Designing a nanobody against an exposed strand of an M28 family peptidase

An exposed β-strand poses a double chemical problem: its backbone needs hydrogen-bond partners in precise positions, while the greasy side chains around it need cover that does not bury their polar neighbours unpaired. The target here, an M28 family peptidase from Bacteroidota, offers such a strand from Arg74 to Gly78. Every structure and outcome below is computed, not measured.

The target sequence is: MKANKESLFQHVKFLTSIYPYRNYKNIESLNKAACYIENEFKKTGLPTSRQQWEAKENIYANIIASYQPEKTNRFIIGAHYDVYKEQPGADDNASSVAGLLELARMLTEHGDKLTYGIDFISFCLEEPPF

The starting nanobody is: QVQLQESGGGLVQAGGSLTLSCAVSGLTSGTNLVGWFRQAPGKEREFVAAIILSNGRPYYTDSVKGRFTISRDNAKNTVFLQMNSLKPEDTAVYYCAATRFEFVIRLTSPGEYDYWGQGTQVTVSS

Here is the predicted structure of the unmutated complex.
């Protein structure tokens, strides 16, 4: 089982190309990232859901894909998709989101039966200033 | 300095209810997981429930699903464990635990949690 380097690159390229930067102020940019991640999880065939909340009249979301959802013993694997301030966020944290998406794809492709379940969660931290 | 303080333990009859609280201070920003573990006499500490503070997503062990509810207050300073339909086998010391994770965590393993409270006794009489 090997990670697909071209898929990893394309995920990072998509996320870092979103403009304006995908920070807590730029809701449309956050939605583009969230929709992208959700669609990539759905392509794996995993049960995929959103967990949404409202803050300062904006709707934020975490995107969740669940492997073996019936298992109580579970790992959480997570990466945030938002950025702090105005930056493309390749290192923090588009590359980790790319890794998250590729892990979900590789696991479902191999169909391994595990004794535990896994939640793949891409977080929006949405840290407004105080 | 992260600090956890449990409260709300006590004696209750089977079929009754009890709410545990965990006051949480000193957590930094990021993905914080707060959980409840319990230890009955002669047994190992076992996972009960956990919540991701930022989004409120709960997790439960099978034996408590439908009976226990984990939640948090709006300020995210307190985590609650509402325990309904209590059984004698729920008798244990209940511990609040917390950790911050960067990428991966096994939420049911006590060794994954960096911070622990002192524990609160729950006793369910028949």
């Amino acid at each position: 089982m090997k990670a697909n380097k071209e898929s990893l690159f394309q995920h990072v390229k998509f996320l870092t190309s979103i403009y304006p930067y995908r920070n807590y102020k730029n809701i449309e940019s956050l939605n583009k990232a969230a929709c992208y991640i959700e669609n990539e999880f759905k392509k794996t065939g995993l049960p995929t859901s959103r967990q949404q909340w409202e803050a300062k009249e904006n709707i934020y979301a975490n995107i969740i894909a669940s492997y073996q959802p019936e298992k109580t013993n579970r790992f959480i694997i997570g990466a945030h998709y938002d950025v702090y301030k105005e930056q493309p966020g390749a290192d923090d944290n588009a590359s980790s989101v790319a890794g998250l998406l590729e892990l979900a794809r590789m696991l479902t492709e191999h169909g391994d039966k595990l004794t535990y379940g896994i939640d793949f969660i891409s977080f929006c931290l949405e840290e407004p200033p105080f | 300095q992260v600090q956890l303080q449990e409260s709300g333990g006590g004696l209750v009859q089977a079929g009754g209810s009890l709410t545990l609280s965990c006051a949480v201070s000193g957590l930094t920003s990021g993905t914080n997981l707060v959980g409840w573990f319990r230890q009955a006499p002669g047994k190992e500490r076992e996972f009960v429930a956990a919540i991701i503070l930022s989004n409120g997503r709960p997790y439960y062990t099978d034996s408590v699903k439908g009976r226990f509810t984990i939640s948090r207050d709006n300020a995210k300073n307190t985590v609650f464990l509402q325990m309904n339909s209590l059984k004698p086998e729920d008798t244990a010391v209940y511990y609040c635990a917390a950790t911050r994770f960067e990428f991966v965590i096994r939420l049911t393993s006590p060794g994954e949690y960096d911070y622990w409270g002192q524990g609160t006794q729950v006793t369910v009489s028949s």

Numbering runs sequentially along each chain, and residues belong to the nanobody unless marked as the target's. Of its binding loops, CDR3 pairs with the strand through the backbones of Phe103, Ile105 and Leu107. CDR2 reaches across to target Gln51 and Asp119, and CDR1 touches target Phe123. Each trial modifies the best design so far, called the baseline.

What happens on changing serine 29 to proline in CDR1? The variant comes out about level in the prediction, so the baseline stands. Proline restricts the backbone, but neither residue keeps steady contact with the target.

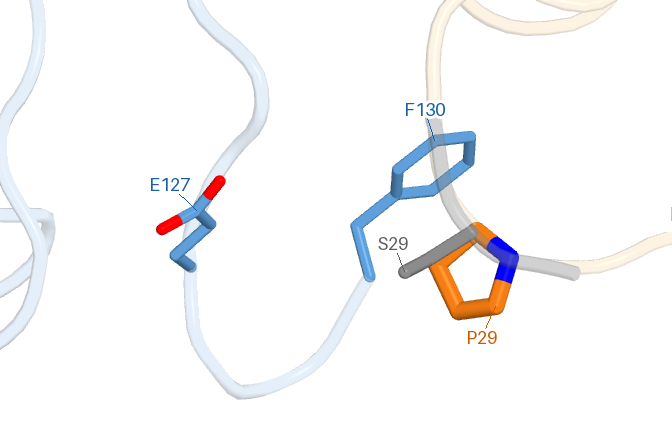
Serine 29 to proline near target Glu127 and Phe130, with the old side chain gray, the new one orange and the target's residues blue. Dashes in these pictures mark polar contacts in a single prediction; the discussion ignores those that don't recur across predictions.

How does valine 104 to tyrosine fare in CDR3? The prediction hardly moves, and valine stays. Both side chains rest against target Ile77, and the larger ring finds no additional partner.

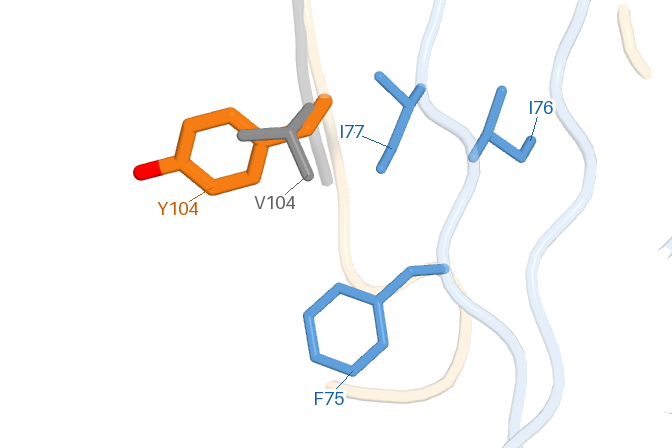
Valine 104 to tyrosine beside target Phe75, Ile76 and Ile77.

What about arginine 106 to leucine with leucine 107 to valine, further along CDR3? This pair comes out ahead in the prediction and becomes the baseline. Leu106 lies against target Phe75 as arginine did. Val107 keeps the backbone hydrogen bond to target Arg74 and the contact with target Ile76, though it stops packing against that arginine. An uncharged neighbour may suit the phenyl ring, but either substitution could supply the gain.

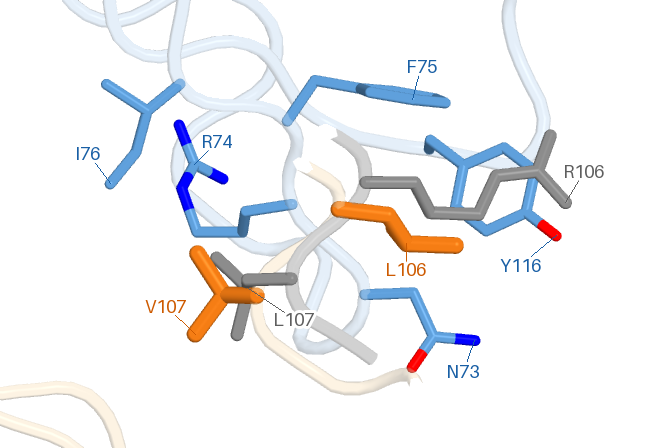
Arginine 106 to leucine and leucine 107 to valine beside target Arg74, Phe75 and Ile76.

Does changing leucine 106 to phenylalanine matter? The two designs are roughly tied in the prediction, and leucine remains. The ring adds target Asn73 and Arg74 to the existing contact with target Phe75, so touching more residues need not improve a design.

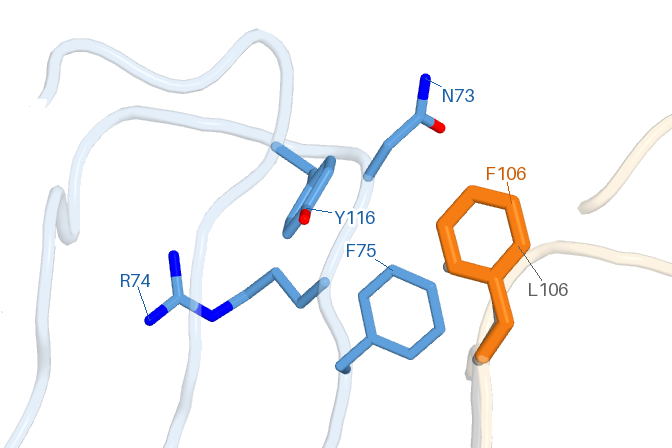
Leucine 106 to phenylalanine beside target Asn73, Arg74 and Phe75.

What follows from leucine 27 to phenylalanine in CDR1 with arginine 57 to histidine in CDR2? The variant comes out behind in the prediction and is dropped. Position 27 has no lasting target contact either way. His57 gives up arginine's salt bridge to target Asp119 and hydrogen-bonds to target Gln51, while Asn55 loses its own bond to that glutamine. This rearrangement may be the cost, though the trial does not isolate it.

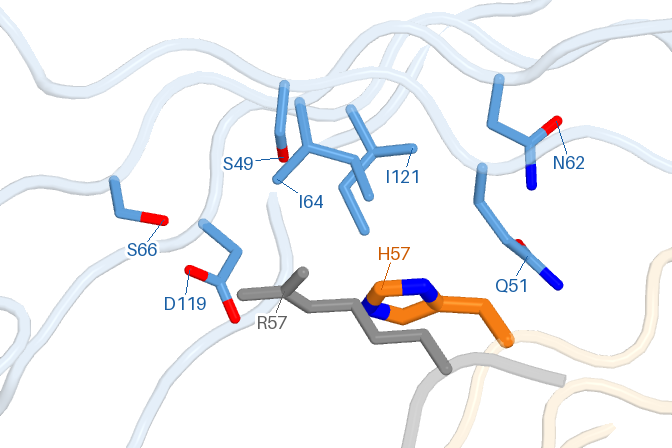
Arginine 57 to histidine among target Gln51, Ile64 and Asp119.

How does the design respond to leucine 53 to valine in CDR2 with valine 107 to proline in CDR3? It comes out far behind in the prediction, with no reliable placement on the target, and is set aside. Leu53 has no steady contact to lose, whereas Val107 bonds to the backbone of target Arg74. Proline lacks an amide hydrogen and fits strands poorly, making it the likelier cause.

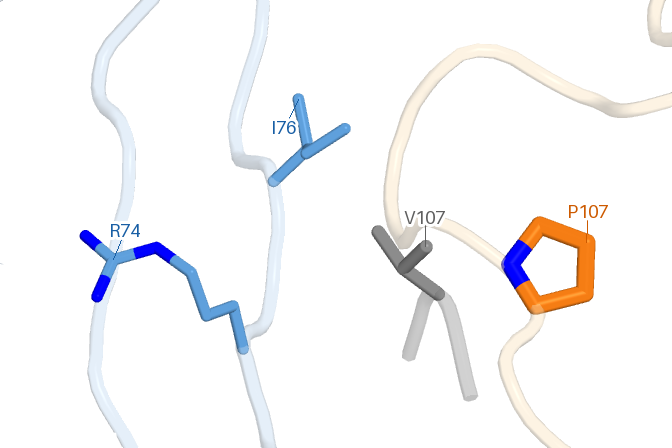
Valine 107 to proline beside target Arg74 and Ile76.

What of leucine 33 to tryptophan in CDR1 with leucine 106 to tyrosine in CDR3? The prediction puts this pair far behind, without a trustworthy bound structure, so neither is kept. In the baseline, Leu33 grazes target Ile76 and Leu106 meets target Phe75. Since phenylalanine is tolerated at 106, crowding by tryptophan is a reasonable suspicion, although tyrosine's hydroxyl could also contribute.

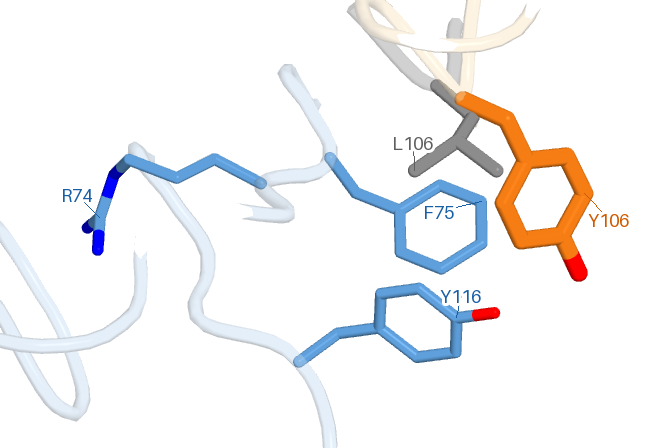
Leucine 106 to tyrosine, laid onto the earlier design's pose, near target Arg74, Phe75 and Tyr116.

Within CDR3, what do phenylalanine 103 to valine and isoleucine 105 to leucine do together? They come out behind in the prediction, leaving the baseline in place. The backbone bonds to target Gly78 and Ile76 survive, but Leu105 loses the packing against target Ile76, and Asn55 loses its bond to target Gln51. Side-chain shape appears to matter even when the strands still pair.

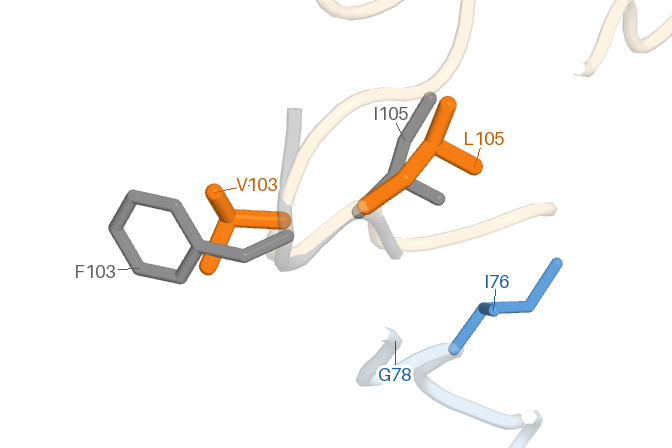
Phenylalanine 103 to valine and isoleucine 105 to leucine beside target Ile76 and Gly78.

Where does leucine 27 to isoleucine leave the design? It finishes about even in the prediction, and leucine is retained. Neither isomer engages the target steadily from this part of CDR1.

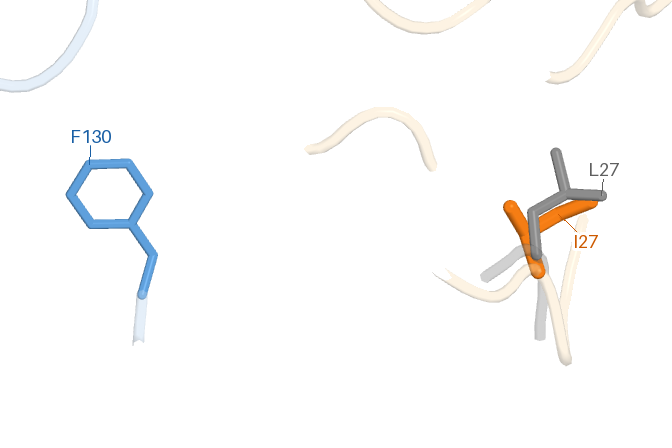
Leucine 27 to isoleucine near target Phe130.

And leucine 27 to glycine with phenylalanine 103 to leucine? This variant comes out far behind in the prediction and is discarded. Position 27 still has no steady partner, and Leu103 keeps the backbone bond to target Gly78. Elsewhere, Ile52 and Phe101 both lose contact with target Phe123, and Asn55 loses its bond to target Gln51. A missing ring or a more flexible CDR1 could be unsettling the neighbouring loops.

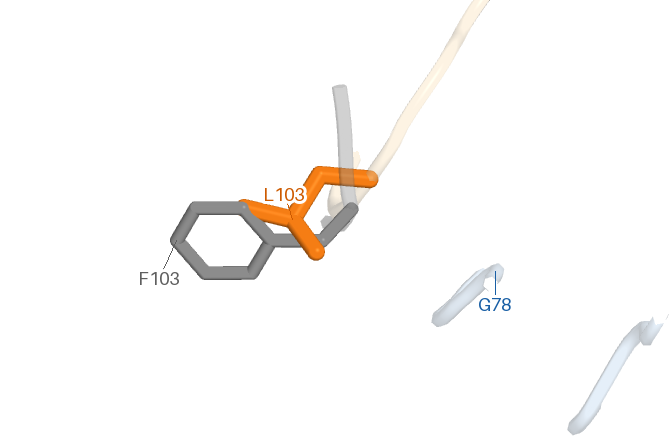
Phenylalanine 103 to leucine beside target Gly78.

What results from arginine 57 to asparagine with valine 107 to aspartate? The pair lands far behind in the prediction, yields no convincing complex and is not kept. Asparagine cannot replace the salt bridge to target Asp119, and aspartate puts a charge where valine covers target Ile76. Burying that charge would plausibly be costly, though the two effects cannot be separated.

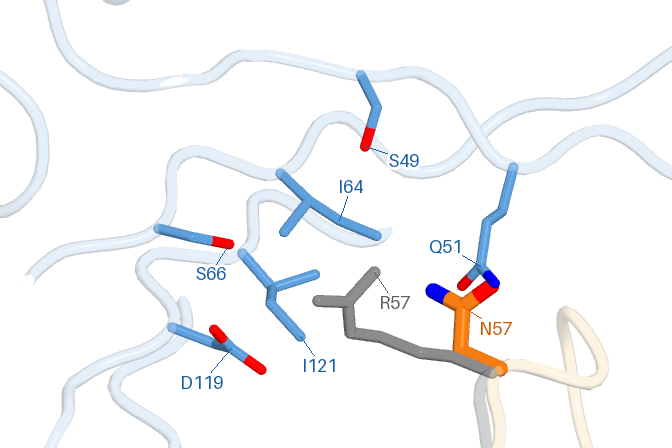
Arginine 57 to asparagine, laid onto the earlier design's pose, among target Gln51, Ile64 and Asp119.

How does arginine 57 to lysine do alone? It comes out about level in the prediction, so arginine stays. Lysine still leans on target Ile64 but loses the contact with target Gln51 and the salt bridge to target Asp119. That bridge therefore seems dispensable, at least while a long, positive side chain remains.

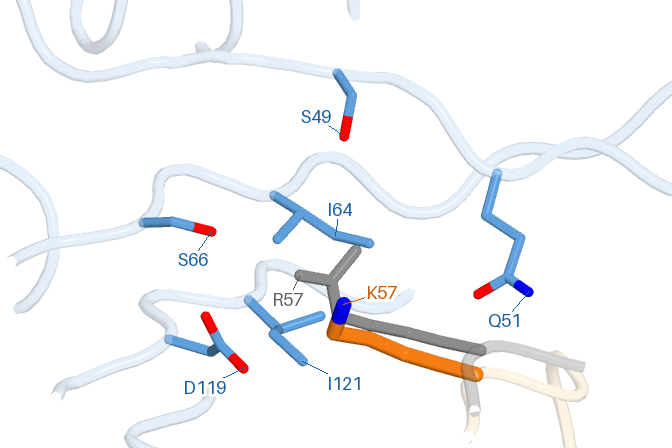
Arginine 57 to lysine among target Gln51, Ile64 and Asp119.

What comes of leucine 106 to histidine with threonine 108 to asparagine in CDR3? The combination comes out ahead in the prediction and is the new baseline. His106 stays against target Phe75 and adds a hydrogen bond to target Asn73, previously threonine's partner. Asn108 rests on that asparagine and bonds to the backbone of target Thr72 and Arg74. Meanwhile Val107 gains packing against target Arg74, and Val104 loses it with target Phe75. Together, the polar side chains seem to suit the loop leading into the target's strand.

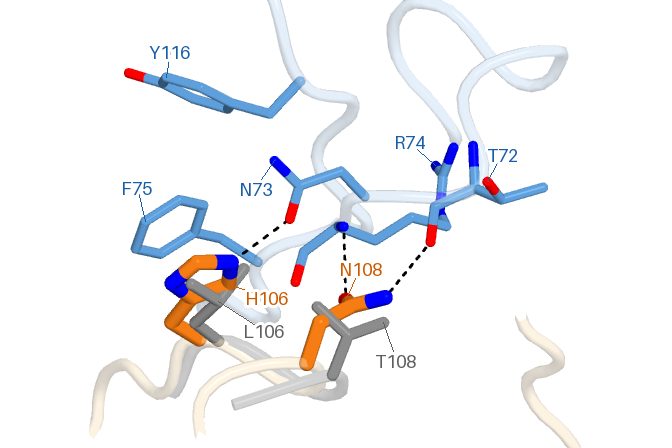
Leucine 106 to histidine and threonine 108 to asparagine beside target Thr72, Asn73, Arg74 and Phe75.

In CDR2, what is the effect of asparagine 55 to isoleucine? The prediction places it ahead, and it joins the baseline. Isoleucine gives up a side-chain hydrogen bond to target Gln51 but still touches that residue, bonds to it through the backbone and reaches target Phe123, which Ile52 releases. Arg57 gains a bond to target Ser66, and Phe103 meets target Leu103. A branched hydrocarbon probably suits this aromatic neighbourhood better than an amide does.

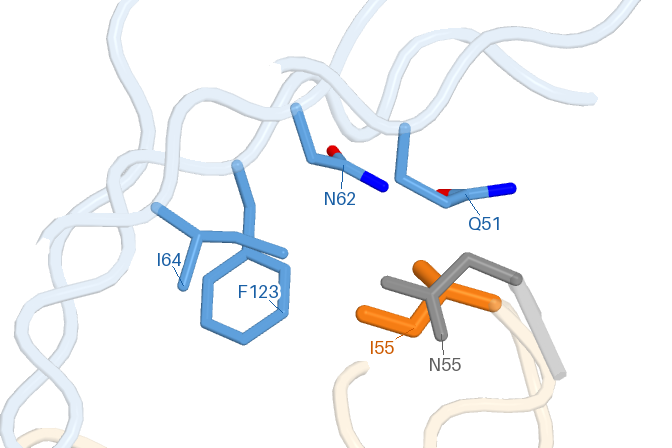
Asparagine 55 to isoleucine among target Gln51, Asn62, Ile64 and Phe123.

What happens with arginine 57 to lysine plus asparagine 108 to aspartate? They come out behind in the prediction, and the baseline holds. Lys57 keeps contact with target Ile64 but loses target Ser66 and Asp119. Asp108 still touches target Asn73 but no longer bonds to the target's backbone. Because lysine was tolerated earlier, suspicion falls on aspartate, whose charged side chain cannot donate hydrogen bonds, although the baseline has since changed.

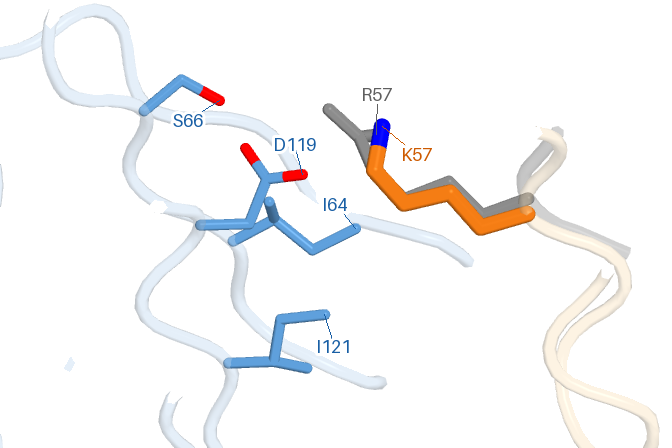
Arginine 57 to lysine among target Ile64, Ser66 and Asp119.

How do isoleucine 105 to valine and valine 107 to isoleucine compare with the baseline? The prediction is essentially unchanged, and neither is adopted. Both positions keep their backbone bonds and packing along target Arg74 and Ile76, though Arg57 loses its bond to target Ser66. Valine and isoleucine both branch at the β-carbon and favor strands, which may explain the easy exchange.

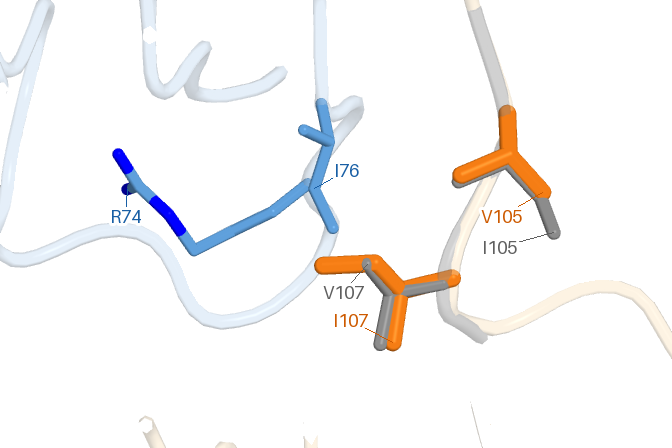
Isoleucine 105 to valine and valine 107 to isoleucine beside target Arg74 and Ile76.

Does leucine 33 to threonine make a difference in CDR1? It comes out behind in the prediction, so leucine stays. The faint contact with target Ile76 disappears, as do Arg57's bond to target Ser66 and Val107's packing against target Arg74. Leucine may be the right size to support the surrounding loops, which would also fit the tryptophan result.

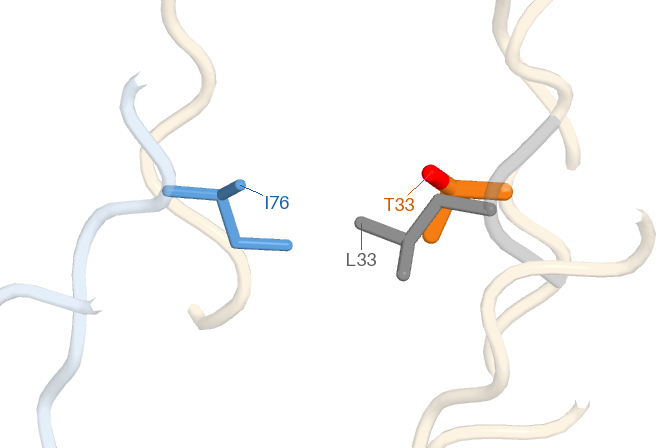
Leucine 33 to threonine near target Ile76.

What about isoleucine 55 to asparagine with histidine 106 to glutamine? This pair falls behind in the prediction and is not carried forward. Gln106 preserves histidine's contacts with target Asn73 and Phe75. Asn55 adds a hydrogen bond to target Gln51 and touches target Trp53 and Asn62, but cedes target Phe123 to Ile52, while Phe103 loses target Leu103. Undoing the earlier gain at 55 is the simplest explanation, though glutamine is not tested alone.

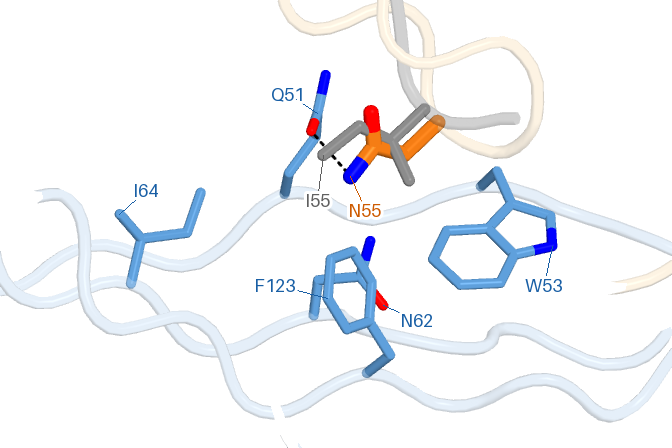
Isoleucine 55 to asparagine among target Gln51, Trp53, Asn62 and Phe123.

The best design overall carries asparagine 55 to isoleucine, arginine 106 to histidine, leucine 107 to valine and threonine 108 to asparagine. It comes out far ahead of the start in the prediction, with a confidently modelled interface.

Its sequence is: QVQLQESGGGLVQAGGSLTLSCAVSGLTSGTNLVGWFRQAPGKEREFVAAIILSIGRPYYTDSVKGRFTISRDNAKNTVFLQMNSLKPEDTAVYYCAATRFEFVIHVNSPGEYDYWGQGTQVTVSS

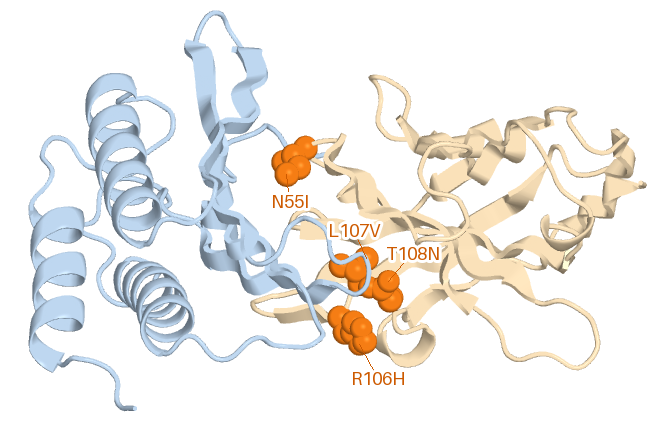
The final complex, with the target pale blue, the nanobody pale orange and the side chains that differ from the start as orange spheres.

For this target, the predictions favor a CDR3 that pairs through positions 103, 105 and 107 with the backbone of target Gly78, Ile76 and Arg74. They prefer phenylalanine at 103, valine or isoleucine at 105 and 107, and the hydrogen-bonding pair His106 and Asn108 beside target Asn73. In CDR2 they favor hydrophobic Ile55 against target Phe123 and a long, positive side chain at 57, with Leu33 retained in CDR1. Tyr59 and Phe101 also cover target Ile76, though no trial varies them.

The predictions argue against threonine at 33 and, less certainly because the substitutions come in pairs, against tryptophan there, smaller side chains at 103, proline or aspartate at 107, and aspartate at 108. Extra aromatic bulk at 104 or 106 brings no predicted benefit.